The target is a tetracyclin repressor-like C-terminal domain-containing protein from Streptomyces.

Target sequence: MGRAGRAAVRGRCGAQLAHFLRESDPGAVFRSLIAQAQHDPVFAEEFRSRFLDEQRVRDRLPLERALQRGQLPEGLDVAAETDQLVGPLYYRVLVMGEPVSEGFIDHIIDGFLQRTH

Starting antibody Fv, with VH and VL each numbered sequentially: VH: DVQLQESGPSLVKPSQTLSLTCSVTGDTKKIKDLSWIRKFPGNRLEYMGFVMGSRFTSYNPSLKSRISITRDTSKNQYYLDLNSVTTEDTATYYCANKPFDYWGQGTLVTVSA VL: DIVLTQSPATLSVTPGNSVSLSCRASQSGEYDEHWYQQKSHESPRLLIKYGFIRESGIPSRFSGSGSGTDFTLSINSVETEDFGMYFCQQRNWFSSTFGGGTKLEIK

This is the structural model for those sequences.
């Protein structure tokens, strides 16, 4: 993967997502909806089908674009690799309530690059 | 195979409430939320807000003190109420789903004394 | 608030030529970019989602590009059916902003 491709994945899957989840007004609403989903099974299904499925489309775009440019190996499981990239950010913010450091993002990206040679 | 249709008054007086209905027909299961968008004279589009099946709502902050979007699941209908209208609320009003691939035909509402 | 500026406001083109329509956002952020077509007496029609993905049924002569604050809709070899208004949109789950539109007309 070229330098620009790496930076795009890092930015979108890392820094932008972390900012959205932790600091943005839409992210605050998103966190509130997760809390509601814990208590309302009908809402939980709706939340999954409306917000989470659409968010997964957004999360996959950087890797899908990199594949279109020939920057990633053929046969890459984009869904699985995307989940590995973004999952730790969701965990840190939504479960632990912790900040997401630049070093943590770099660690995740470096692991992805090592796996996808 | 899904259709959205706006209905309601074409003329509303200033200070009154503008009330519109969006009716969903055909494959109604494809519509899980409903948004309202309006087009002003001069072709400017403005997103107004939406409601989900669970009755969760989100409104454009510029309208939040005047707007209410509701639904009736038994009738497959969604409603827009906009309070305290002025002539600046004259527009064509559309209903649409997210991700905005189904739209109603639009209904022109004029706010005039 | 995010302001979307579309340029040019009107674009005159002879069928068969290619054009590019511009959309500039006042800020970048967590919003996704989309393109719509609206012909006279019709409702808007989704063309391009997420900046580069064509909606099902949209001809391949339409393509989207750009990132950050600058986005472009390209139409290769404009056909007579393509004339009308074009709007860009930035949205997330909760909010949306539309550009002022570009009118594509026959020269």
């Amino acid at each position: 993967m070229g330098r620009a491709g790496r930076a795009a994945v890092r930015g979108r899957c890392g820094a932008q997502l972390a900012h959205f989840l932790r600091e943005s007004d839409p992210g605050a609403v998103f966190r509130s909806l997760i809390a509601q989903a814990q208590h309302d099974p009908v809402f939980a299904e709706e939340f999954r089908s409306r917000f989470l499925d659409e968010q997964r489309v957004r999360d996959r775009l950087p890797l899908e674009r990199a594949l279109q440019r020939g920057q990633l190996p053929e046969g890459l499981d984009v869904a699985a690799e995307t989940d590995q990239l973004v999952g730790p950010l969701y965990y840190r913010v939504l479960v632990m309530g912790e900040p997401v450091s630049e070093g943590f993002i770099d660690h995740i990206i470096d692991g992805f690059l090592q796996r996808t040679h | 195979d899904v259709q959205l249709q706006e209905s309601g008054p074409s003329l509303v007086k200033p200070s009154q409430t503008l009330s519109l209905t969006c009716s969903v027909t055909g494959d109604t299961k494809k519509i899980k939320d409903l948004s309202w968008i309006r087009k002003f004279p001069g072709n400017r589009l403005e997103y107004m807000g939406f409601v989900m099946g669970s009755r969760f709502t989100s409104y454009n902050p510029s309208l939040k003190s005047r707007i209410s979007i509701t639904r009736d699941t038994s009738k497959n209908q969604y409603y827009l109420d906009l309070n305290s209208v002025t002539t600046e609320d004259t527009a064509t009003y559309y209903c649409a789903n997210k991700p905005f691939d189904y739209w109603g035909q639009g209904t022109l509402v004029t706010v005039s004394a | 608030d995010i302001v979307l500026t579309q340029s040019p406001a009107t674009l005159s083109v002879t069928p068969g030529n290619s054009v590019s329509l511009s959309c500039r956002a006042s800020q970048s952020g967590e919003y996704d970019e989309h393109w719509y077509q609206q012909k006279s007496h019709e409702s808007p029609r989704l063309l391009i989602k997420y900046g580069f993905i064509r909606e099902s049924g949209i001809p391949s002569r339409f393509s989207g590009s750009g990132s950050g604050t600058d986005f472009t809709l390209s139409i290769n070899s404009v056909e007579t059916e393509d004339f009308g208004m074009y709007f860009c949109q930035q949205r997330n789950w909760f909010s949306s902003t539309f550009g002022g539109g570009t009118k594509l007309e026959i020269k």

Every structure and change in binding described here is a prediction, not a measurement.

## VH 53 and 98, VL 32

Is the VH G53N/VH K98S/VL D32S mutant expected to keep, gain or lose binding? It is predicted to gain, and it becomes the working design.

VL Asp32 forms a salt bridge with target Arg58, whereas serine hydrogen-bonds to both Arg58 and Glu54. Removing a negative charge near that glutamate may help. VH Ser98 rests against target Arg50, replacing a backbone hydrogen bond, and VH Asp33 and Phe50 settle against the same arginine. VH Asn53, like the glycine, only grazes target Glu46. No single replacement can take the credit.

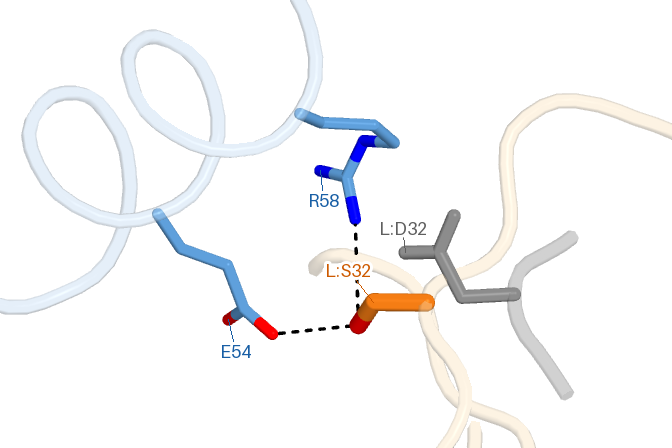
VL D32S beside target Glu54 and Arg58, with the old side chain gray, the new one orange and target residues blue. Throughout, dashed lines are the polar contacts of just the one model drawn; the discussion ignores those that don't recur across predictions.

## VH 53, VL 91 and 92

Which should bind more tightly, VH N53T/VL R91M/VL N92R or the working design? The prediction favors the working design, which stays.

VH Thr53 gains a hydrogen bond to target Glu46, but the salt bridge from VL Arg91 to target Glu54 disappears. Neither VL Met91 nor VL Arg92 finds a steady partner. The missing charge pair is a plausible cause.

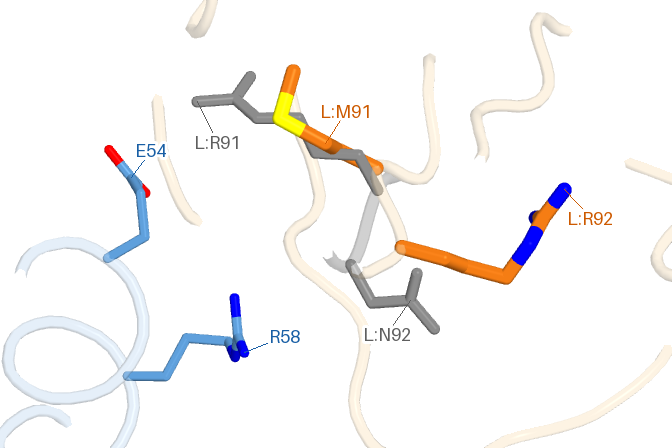
VL R91M/N92R with target Glu54 and Arg58.

## VL 94

What does VL F94Y do to binding? Predicted binding becomes much weaker, so phenylalanine stays.

VL Phe94 sits against a hydrophobic patch of target Pro26, Val29, Leu33 and Phe51. Tyrosine keeps only Pro26, while neighboring VL Trp93 trades target Phe20 for Val29 and Leu33. Burying a hydroxyl without a hydrogen-bond partner is costly, which may explain the ring's retreat.

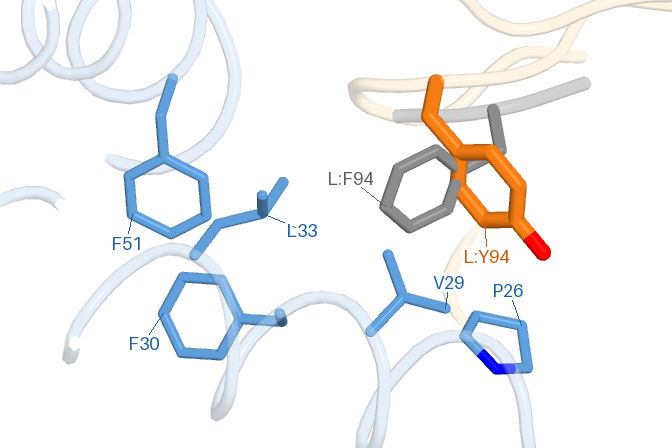
VL F94Y with target Pro26, Val29, Phe30, Leu33 and Phe51.

## VH 54, VL 28 and 50

Suppose VH S54Y/VL S28D/VL Y50D were present: would the antibody be a poorer binder? Yes, it is predicted to be far poorer, and the mutant is dropped.

VL Tyr50 lies across target Glu54, Val57 and Leu61. Aspartate keeps only Val57, and its charge probably suits this partly greasy, partly acidic surface badly. VH Tyr54 reaches target Asp40 and Phe43 but gives up serine's side-chain hydrogen bond to Glu46. VL position 28 remains peripheral.

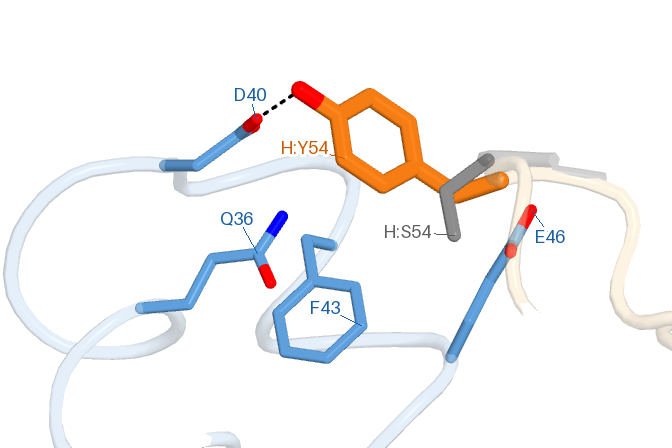
VH S54Y with target Gln36, Asp40, Phe43 and Glu46.

## VH 32, VL 51 and 91

Would VH K32R/VL G51Y/VL R91Q hurt how the antibody sticks? Yes, it's predicted to hurt badly, so none of these is kept.

VH Arg32 hydrogen-bonds to the backbone of target Ser49, and VL Tyr51 meets target Leu61, both at positions that previously made little contact. However, neutral VL Gln91 cannot keep the salt bridge to target Glu54, and VH Ser98 leaves target Arg50. These losses may outweigh the additions.

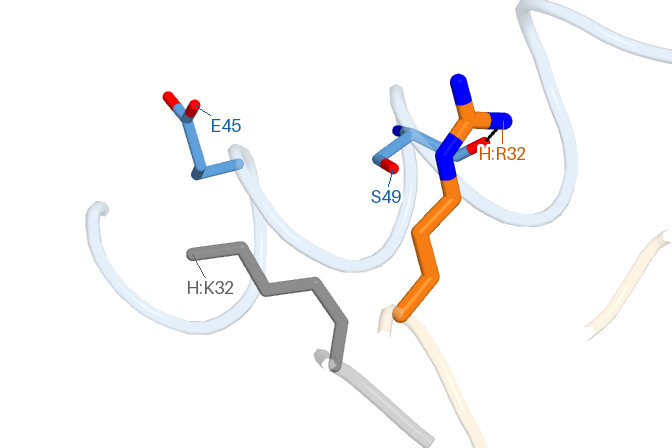
VH K32R with target Glu45 and Ser49.

## VH 50

Should we expect VH F50L to keep, gain or lose binding? A large loss is predicted, and the working design stands.

VH Phe50 lies against target Arg50, while leucine makes no lasting contact. VH Asp33 also stops packing against that arginine, and VL Phe94 loses target Pro26. An aromatic face can attract arginine's positive charge, an interaction that leucine presumably forfeits here.

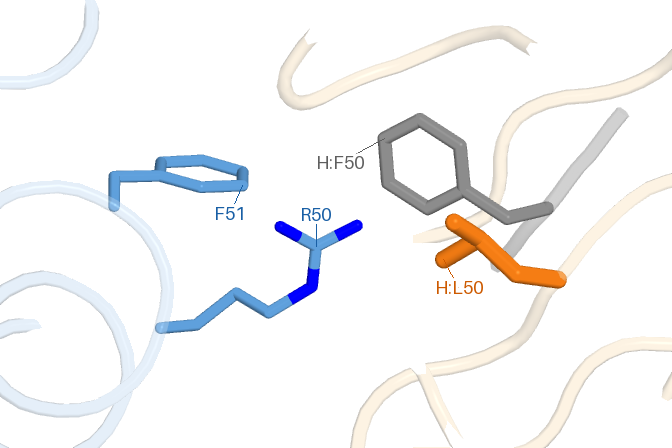
VH F50L with target Arg50 and Phe51.

## VH 32 and 54, VL 50

Compare VH K32Y/VH S54K/VL Y50M with the working design: which binds more tightly? The working design does, by a wide computed margin, and is retained.

VH Lys54 loses serine's hydrogen bonds to target Glu46, VH Tyr32 meets target Phe43, and VL Met50 touches target Asp53 instead of Leu61. The whole antibody shifts, with target Arg50 exchanging VH Asp33 and Phe50 for VH Pro99 and Asp101. So much movement makes the cause hard to locate.

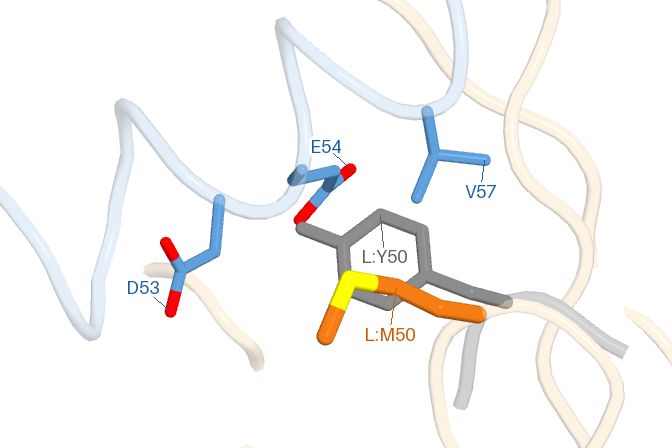
VL Y50M with target Asp53, Glu54 and Val57, the old binder overlaid on the new pose.

## VH 98, VL 30 and 94

What consequence does VH S98K/VL E30S/VL F94I have? Modelled binding becomes much weaker, and the mutant is set aside.

VL Ile94 keeps target Pro26 and Val29 but misses Leu33 and Phe51, suggesting that hydrophobicity without the ring's reach is insufficient. VL Ser30 trades glutamate's salt bridge with target Arg58 for hydrogen bonds involving backbone atoms. The restored VH Lys98 has no stable contact, and VH Asp33 and Phe50 lose their packing against target Arg50. Any of these could contribute.

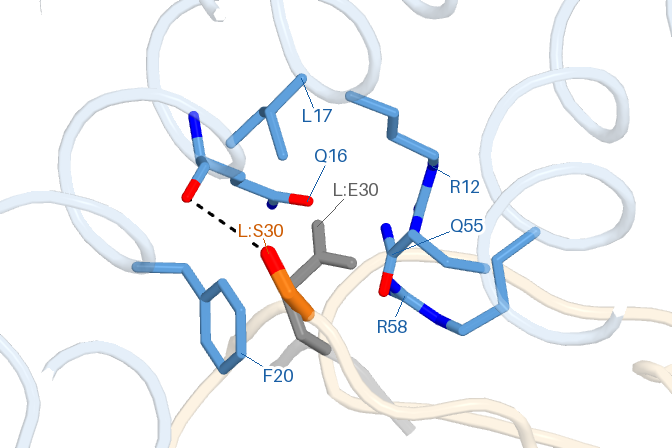
VL E30S with target residues including Gln16, Leu17, Phe20 and Arg58.

## VL 31

With VL Y31F in place, would this be a poorer binder? No, it is predicted to be about as good as before. The working design keeps tyrosine.

Either ring only brushes target Arg58, so the hydroxyl seems to have little to do in this arrangement.

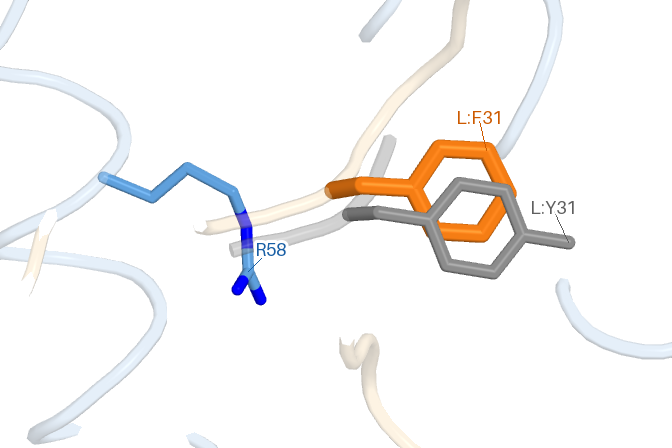
VL Y31F with target Arg58.

## VL 29

Would VL G29T hurt the antibody's hold on the target? No, it's actually predicted to help, and it joins the working design.

The effect looks indirect: glycine skims target Gln16, and threonine has no steady contact at all. Nearby, VL Tyr31 now lies against target Arg58, Leu61 and Pro62. VL Glu30 loses target Phe20 but escapes the like charge of Asp59, while VL Trp93 loses a hydrogen bond to target Gln55. Threonine is less flexible than glycine and may favor a loop shape that fits better overall.

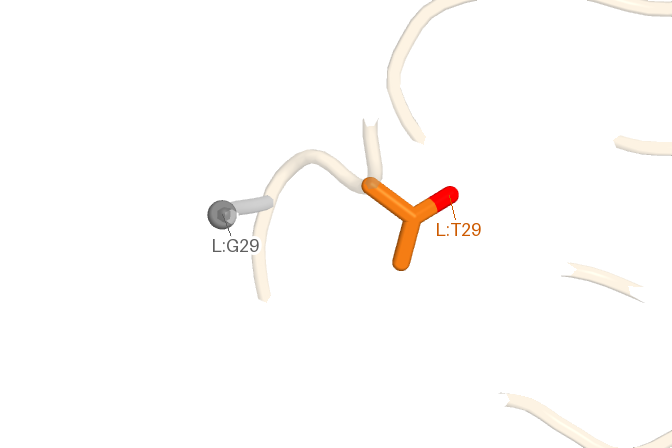
VL G29T, with the old binder overlaid on the new pose and no target residue near enough to draw.

## VL 52, 91 and 92

Is VL F52D/R91Y/N92D likely to keep, gain or lose binding? It is expected to lose binding and is not carried forward.

VL Asp52 swaps phenylalanine's packing against target Leu61 and Arg65 for a salt bridge to Arg65. VL Tyr91 engages target Arg50 at the cost of the Glu54 salt bridge, and VL Asp92 loses asparagine's hydrogen bond to target Arg58. The new interactions apparently fail to repay the old.

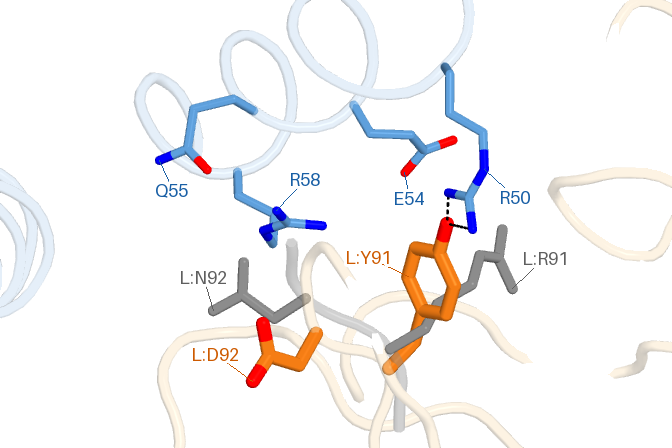
VL R91Y/N92D with target Arg50, Glu54, Gln55 and Arg58.

## VH 56

Which holds the target more tightly, the VH F56A mutant or the working design? The working design is predicted to, so it stays.

VH Phe56 covers target Val29 and Leu33, part of the patch that VL Phe94 occupies. Alanine's methyl group holds neither, probably leaving hydrophobic surface exposed.

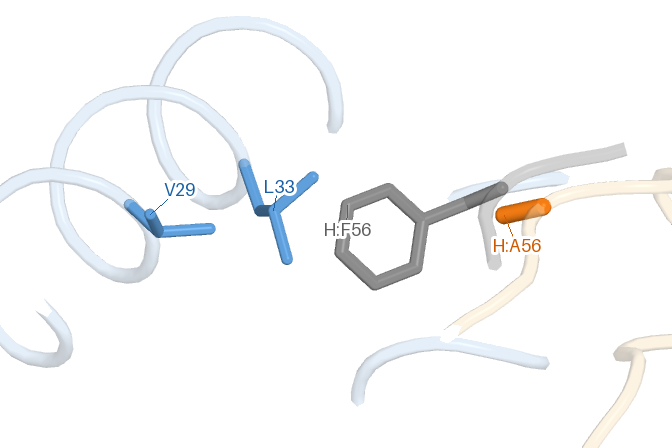
VH F56A with target Val29 and Leu33.

## VH 35, VL 31 and 94

How does VH S35I/VL Y31G/VL F94L affect binding? Computed binding is far weaker, and all three replacements are discarded.

VL Gly31 gives up tyrosine's broad contact with target Arg58, Leu61, Pro62 and Arg65, including a hydrogen bond to Arg65. VL Leu94 retains only Val29 of the target's hydrophobic patch. VH position 35 has little contact either way, so the lost rings are the likelier causes.

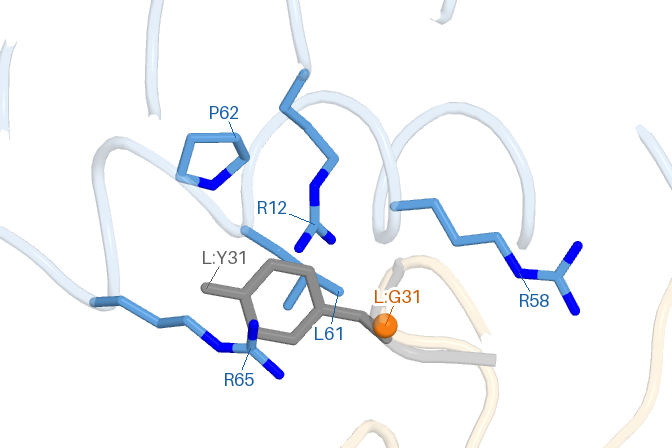
VL Y31G with target Arg12, Arg58, Leu61, Pro62 and Arg65.

## VL 30

Suppose the antibody carried VL E30I: would it bind less well? No, predicted binding is about the same, and glutamate remains.

In the working design, VL Glu30 now forms a salt bridge with target Arg12. Isoleucine leans against the same residue. Either that packing compensates or the salt bridge is worth little.

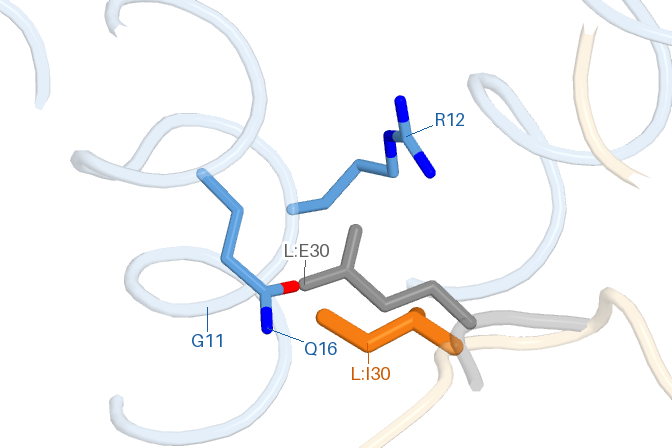
VL E30I with target Gly11, Arg12 and Gln16.

## VH 98, VL 52 and 91

Would VH S98D/VL F52W/VL R91N hurt binding? Yes, severely, according to the prediction, so the working design is unchanged.

VH Asp98 adds a salt bridge to target Arg50, but VL Asn91 exchanges the one to target Glu54 for a backbone hydrogen bond to Arg58. VL Trp52 touches target Gln68 instead of Leu61, and VL Tyr31 loses target Arg58 and Arg65. The added charge pair seems unable to offset the disruption across VL.

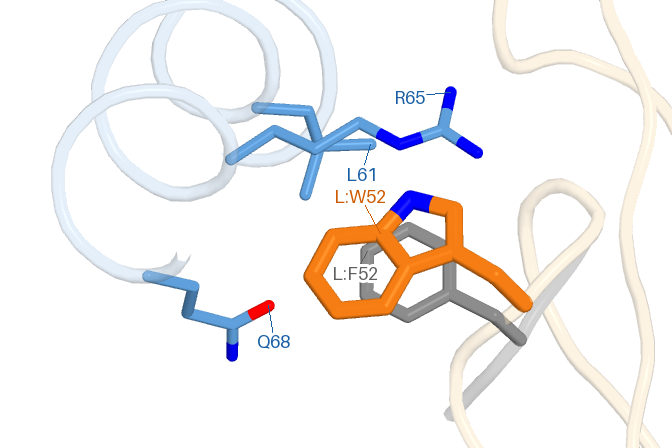
VL F52W with target Leu61, Arg65 and Gln68.

## The resulting design

The best design carries VH G53N/K98S and VL G29T/D32S, and it is predicted to bind far better than the start, with a confidently modelled interface.

Its sequence: VH: DVQLQESGPSLVKPSQTLSLTCSVTGDTKKIKDLSWIRKFPGNRLEYMGFVMNSRFTSYNPSLKSRISITRDTSKNQYYLDLNSVTTEDTATYYCANSPFDYWGQGTLVTVSA VL: DIVLTQSPATLSVTPGNSVSLSCRASQSTEYSEHWYQQKSHESPRLLIKYGFIRESGIPSRFSGSGSGTDFTLSINSVETEDFGMYFCQQRNWFSSTFGGGTKLEIK

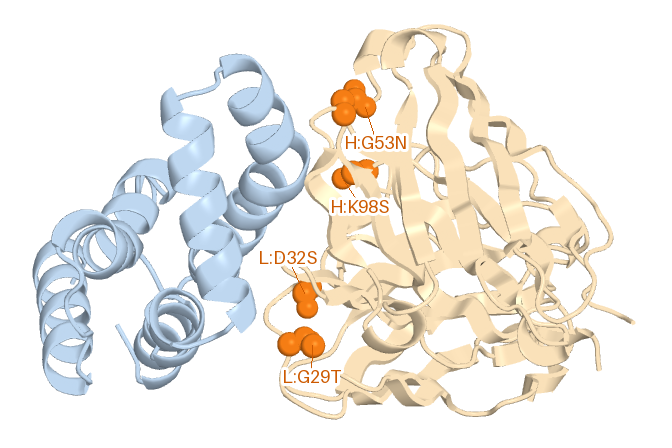
The final complex, with the target pale blue, the binder pale orange and side chains that differ from the start as orange spheres.

The predictions favor phenylalanine at VL 94 and VH 56, over the target's hydrophobic patch around Val29 and Leu33, and at VH 50, against target Arg50. Single replacements support each choice. VL Trp93 covers target Phe20 and Phe30, and VH Asp33 pairs with target Arg50, though neither is tested by replacement.

Combined mutants suggest, less firmly, keeping VL Arg91 opposite target Glu54, VH Ser54 at target Glu46, and small, neutral serines at VH 98 and VL 32. They also point to VL Tyr31, Tyr50 and Phe52 along the target helix around Leu61. Threonine is favored over glycine at VL 29, apparently for loop shape, while VL 30 accepts glutamate or isoleucine.

The predictions argue against shrinking the central rings, adding a hydroxyl at VL 94, or trading the salt bridge to target Glu54 for new contacts elsewhere.